# Side-chain changes in a minibinder against a Streptomyces tetratricopeptide repeat protein

The site on this Streptomyces tetratricopeptide repeat protein poses a mixed chemical problem. Its helices present leucine, methionine and tyrosine side chains alongside acidic and other polar groups, so a binder must cover nonpolar surface while replacing the hydrogen bonds that polar groups make with water.

Target sequence: MAPPLAHSASAGLARQIDALVAEFPAAAAEVSVADLLDDIGMLNHYLQYIAEHMQERFANPDDVGLVERTTLCETAEAAGQIAQAQHHLTTALTYMTSGFRKELMLHSHPHLADDPGLALTIATEKYGEAADRLRKASHWLDSTARTGQRPSTAPPRPRSSPAASTLPARR

Starting minibinder, 81 residues: MRNRKEEDLTEAEKEQVDRVMDVAEEIAEELRDEYGLSEEDMEKVLAEAREILKNFAKSKHLNQRQAIRFFVEQSIEKVKS

All structures and binding effects described here are computed predictions, and none comes from measurement. Each design is made from, and compared with, the best design so far.

## 1. Q66→E

The Q66→E substitution is predicted to be about neutral for affinity. In binder helix 3, Q66 only grazes target Q16 and A19, whereas glutamate forms a salt bridge with target R15. The cost of desolvating the charges may offset their attraction. The starting design stays in place.

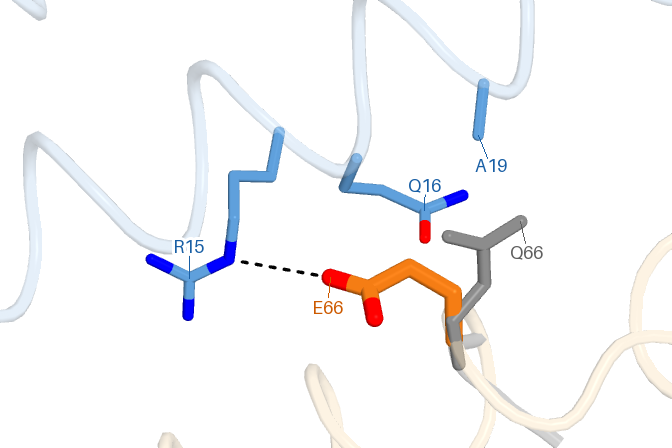
Q66→E, with the old side chain in gray, the new one in orange and target R15, Q16 and A19 in blue. Each close-up shows one of several predicted models, with close polar atoms joined by dashes; the description keeps to bonds found in a majority of the models.

## 2. Q74→N

Q74→N is expected to leave the binder holding the target far less tightly. Q74, in helix 3, hydrogen-bonds to target H45 and lies against Y49. Asparagine keeps the amide but is one methylene shorter, so reach may be the problem, although the variant yields no reliable bound structure to confirm this. Q74 is retained.

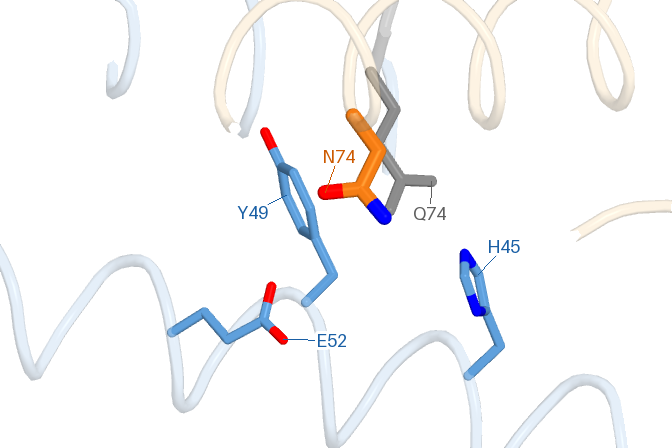
Q74→N beside target H45, Y49 and E52.

## 3. I52→K

With I52→K, the prediction is a much poorer binder than the best design so far. I52, in helix 2, makes only marginal contact with target H45, and the lysine variant cannot be placed with confidence. So slight a contact does not explain the loss; a charge here may disturb the binder's own packing. The change is dropped.

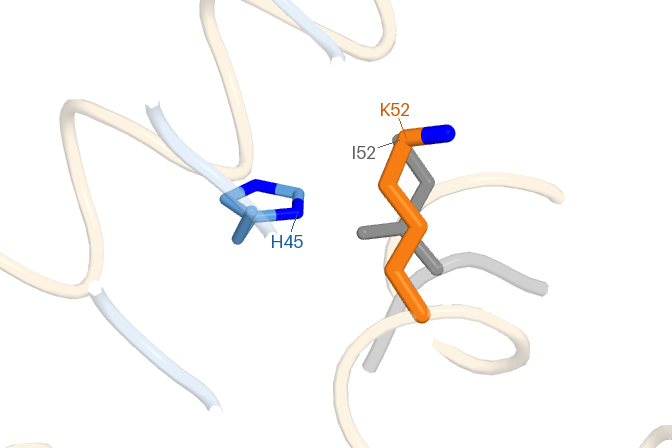
I52→K beside target H45.

## 4. I52→V

I52→V produces looser predicted binding than the best design so far. Valine remains branched and nonpolar but has one carbon fewer, and it is uncertain whether the light contact with target H45 survives. The penalty is milder than for lysine, suggesting that both hydrophobicity and volume matter. Isoleucine stays.

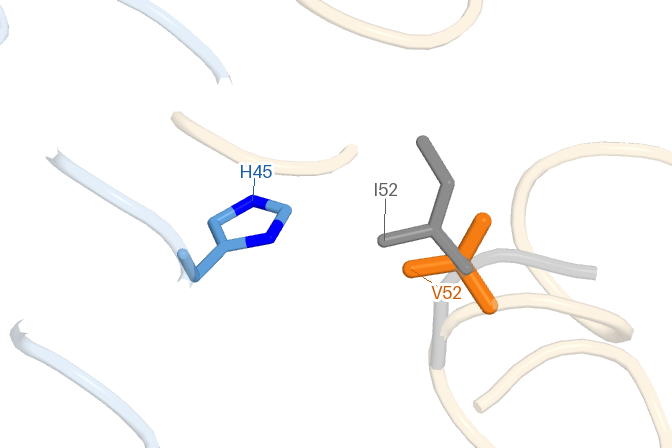
I52→V with target H45.

## 5. E77→F and K78→S

Together, E77→F and K78→S make the binder bind worse in the prediction. In helix 3, E77 hydrogen-bonds to target Y49 and H53 and rests against Y49, while K78 only brushes target E52. The new contacts are uncertain. Phenylalanine cannot supply those hydrogen bonds, a plausible cost, but neither change is isolated and neither is kept.

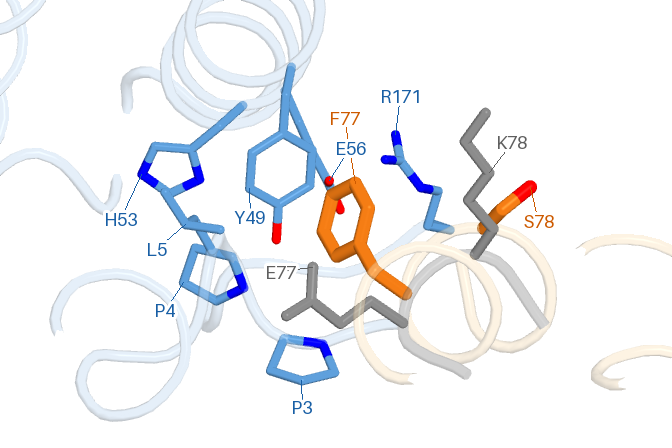
E77→F and K78→S, with target residues including L5, Y49, H53 and E56.

## 6. I52→Q and E77→F

I52→Q with E77→F is a large predicted loss for binding. The pair removes the carboxylate that bonds to target Y49 and H53 and makes binder position 52, near target H45, polar. No dependable complex emerges. The result fits a need for nonpolar bulk at 52, though the effects cannot be separated. Both changes are discarded.

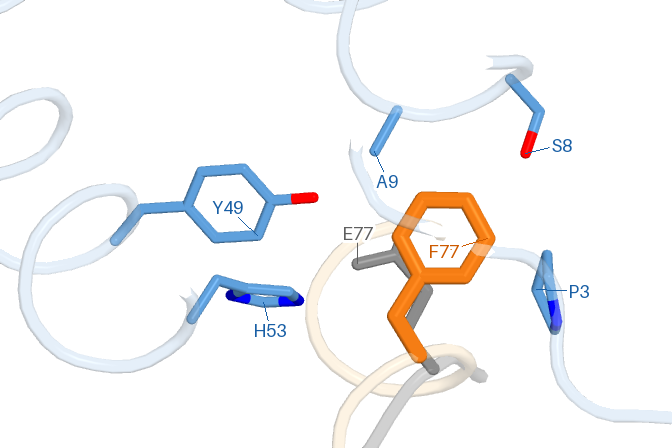
E77→F among target P3, S8, A9, Y49 and H53.

## 7. A67→L and F70→A

The A67→L and F70→A substitutions sharply reduce predicted affinity. In helix 3, F70 nestles among target L13, Q16, Y46 and Y49, while A67 just reaches target Q16. Removing the ring probably leaves a gap, and leucine may crowd its surroundings, but the variant's placement is too uncertain to tell. Neither change is carried forward.

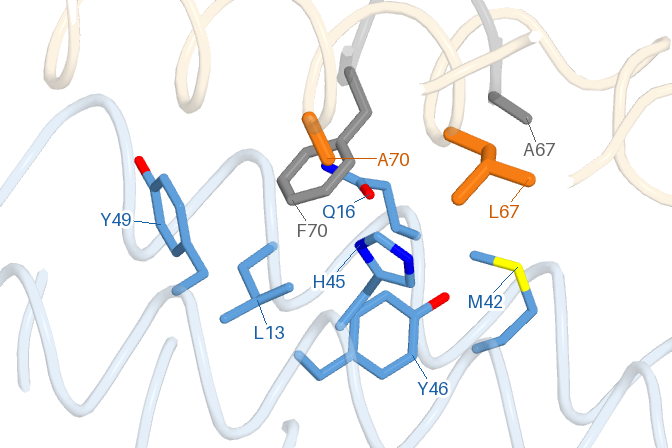
F70→A and A67→L with target L13, Q16, M42, H45, Y46 and Y49.

## 8. K58→G

K58→G is expected to leave the binder gripping the target more tightly. K58, in the loop before helix 3, has no persistent target contact, and glycine only skims target D38. Its neighbours change more: binder K60 trades a salt bridge with target D35 for one with D39, and binder H61 settles against target D38 and hydrogen-bonds to its backbone. H61 loses contact with target L20, and binder S59 loses its hydrogen bond to D38.

Glycine allows backbone angles that other residues disfavor, which may let the loop fit this acidic stretch better. This becomes the best design so far.

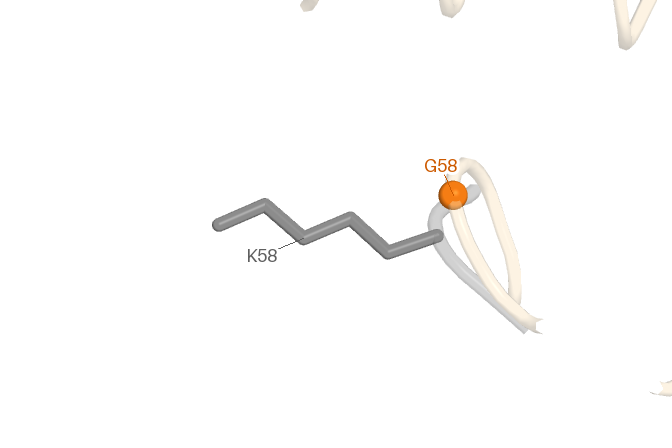
K58→G, with no target residue near enough to be drawn.

## 9. F70→V

F70→V gives what is computed to be a much poorer binder than the best design so far. No trustworthy bound structure results, but valine is probably too small to span the surface that the ring covers, from target L13 to Y49. Hydrophobicity alone appears insufficient here, and F70 stays.

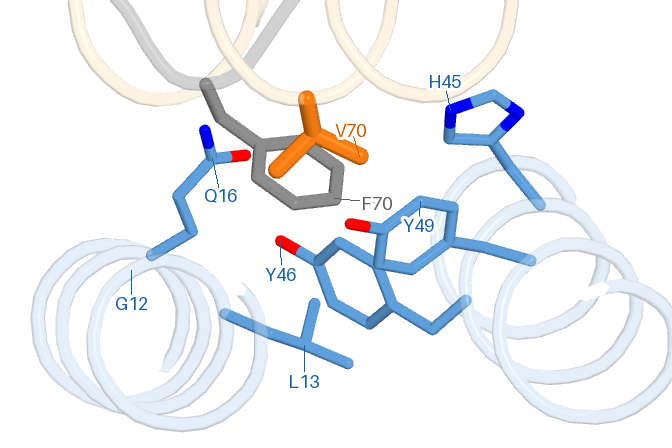
F70→V among target G12, L13, Q16, H45, Y46 and Y49.

## 10. Y35→F and Q66→E

Compared with the best design so far, Y35→F and Q66→E produce tighter modelled binding. In binder helix 1, Y35 scarcely meets target S8, whereas F35 sits against target L5. Binder position 66 contacts target A19 before and after, this time without a salt bridge, and binder Q64 no longer rests against target E23.

Losing the hydroxyl may suit the ring to a leucine neighbour. The neutral result of design 1 also points toward Y35→F, although that design lacks G58. Both changes are carried forward.

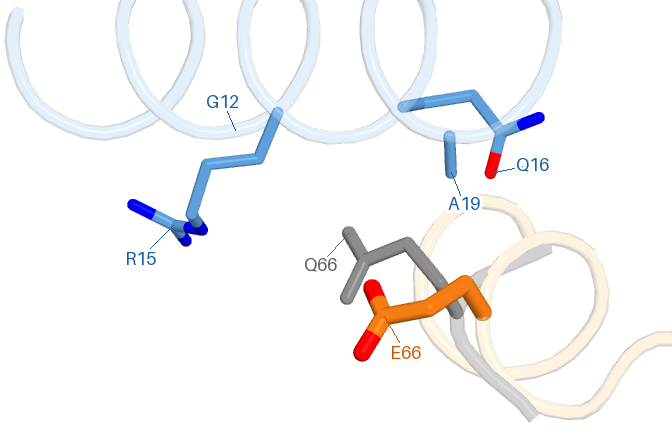
Q66→E with target G12, R15, Q16 and A19.

## 11. F56→S

F56→S is predicted to make the binder bind far worse. F56, in helix 2, lies over target M42 and H45, whose thioether and imidazole are good partners for an aromatic ring. Small, polar serine presumably leaves them uncovered, though its contacts cannot be assigned. F56 is retained.

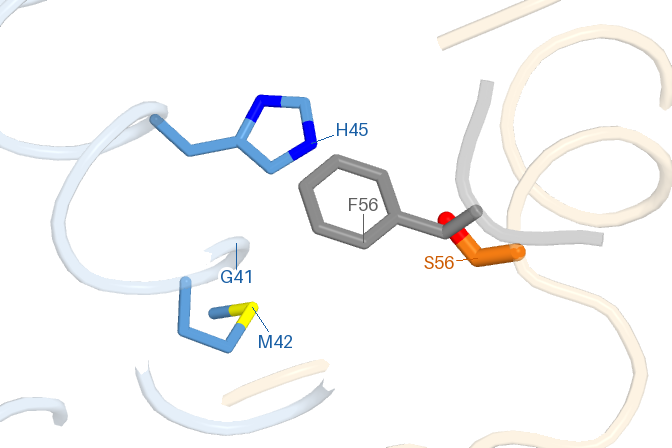
F56→S beside target G41, M42 and H45.

## 12. F71→L and Q74→R

F71→L with Q74→R is a large loss for computed binding. In helix 3, F71 contacts target M42 and H45, while Q74 hydrogen-bonds to H45 and touches target Y49. Leucine lacks the flat aromatic face, and arginine is longer than glutamine and charged. Either could spoil the fit around H45, but the new geometry is unresolved. Both changes are dropped.

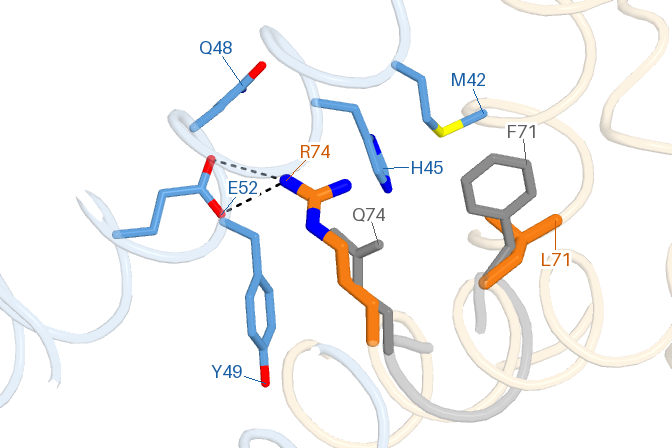
Q74→R and F71→L with target M42, H45, Q48, Y49 and E52.

## 13. K60→H and E77→R

The K60→H and E77→R substitutions greatly reduce predicted affinity. Binder loop residue K60 lies along target D35 and D38, with a backbone hydrogen bond to D38 and a salt bridge to D39. Binder E77 touches target L5 and Y49 and hydrogen-bonds to Y49 and H53. The pair largely removes one charge and reverses another, and without a reliable complex this design alone cannot apportion the loss. It is set aside.

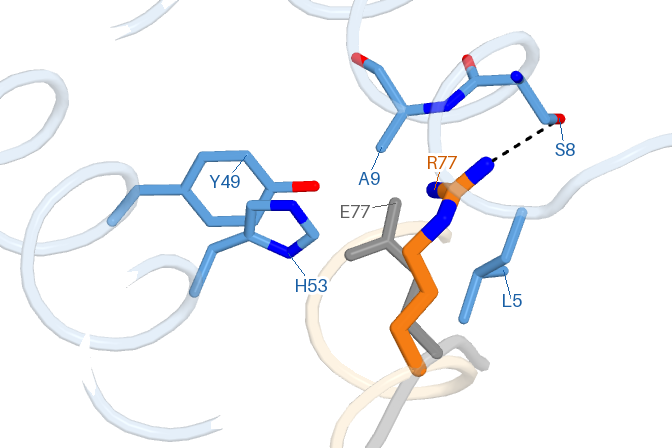
E77→R among target L5, S8, A9, Y49 and H53.

## 14. I52→T and K60→N

I52→T and K60→N are expected to leave the binder far more loosely bound. Threonine puts a hydroxyl near target H45, at a position that seems to favor nonpolar bulk, and asparagine cannot keep the salt bridge to target D39. Either may contribute, and the new contacts are uncertain. Neither change is kept.

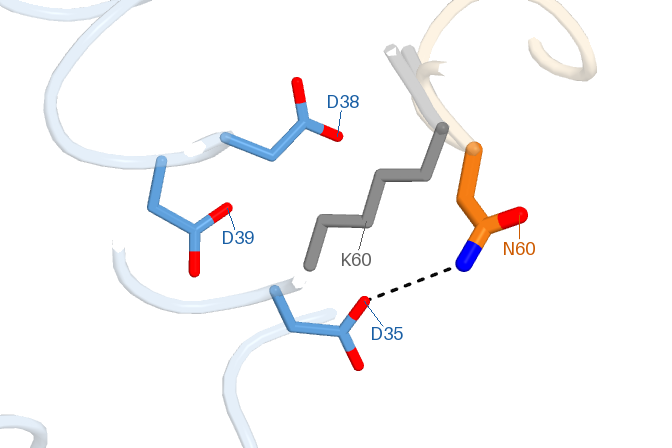
K60→N beside target D35, D38 and D39.

## 15. V20→A and K60→H

With V20→A and K60→H, the prediction is a better binder than the best design so far. Binder position 20, in helix 1, has no lasting target contact with either side chain. H60 gives up the salt bridge to target D39 but adds hydrogen bonds to D35 and D38, retaining close contact with both and the backbone bond to D38. Binder H61 loses its bond to the D38 backbone.

The imidazole may fit these aspartates better than flexible lysine, although an indirect effect of V20→A cannot be excluded. The result also suggests that E77→R is the main liability in design 13. Both V20→A and K60→H are kept.

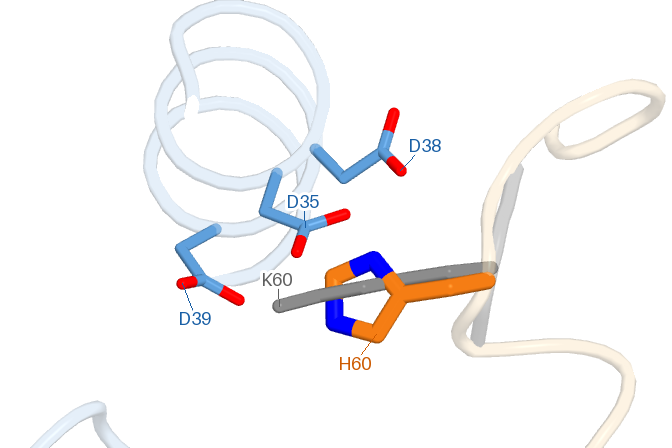
K60→H beside target D35, D38 and D39.

## The highest-ranked design

Design 15 is the best overall, with predicted binding far better than the start. It carries V20→A, Y35→F, K58→G, K60→H and Q66→E.

Final sequence: MRNRKEEDLTEAEKEQVDRAMDVAEEIAEELRDEFGLSEEDMEKVLAEAREILKNFAGSHHLNQREAIRFFVEQSIEKVKS

Its interface is modelled with confidence. It also includes a salt bridge from binder E73 to target R15 and a backbone hydrogen bond from binder A67 to target Q16. Binder E77 still bonds to target Y49, but no longer to H53.

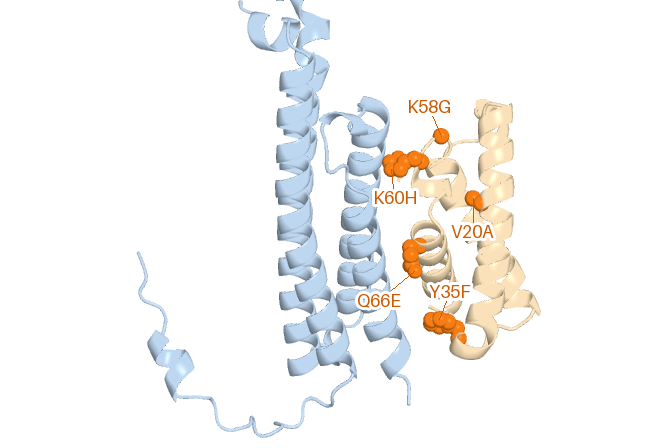
The final complex, with the target in pale blue, the binder in pale orange and side chains that differ from the start as orange spheres.

## What this target wants from a binder

The predictions favor an aromatic centre, with binder F56 and F71 over target M42 and H45, and binder F70 among target L13, Q16, H45, Y46 and Y49. Single changes support F56 and F70, while the evidence for F71 comes from a pair. Beside these rings, they favor polar side chains with enough reach: binder Q74 for target H45 and, less directly tested, binder E77 for target Y49.

At target D35, D38 and D39, the favored binder loop has glycine at 58 and hydrogen-bonding histidines at 60 and 61. Binder F35 offers a nonpolar partner to target L5, although its benefit, like that of H60, is seen only in combination. Binder position 52 does best with isoleucine among the residues tried, despite little target contact.

The predictions argue against shrinking the central rings, shortening Q74, replacing E77 with an aromatic or basic residue, and making position 52 smaller or polar. An added salt bridge does not by itself ensure better predicted binding.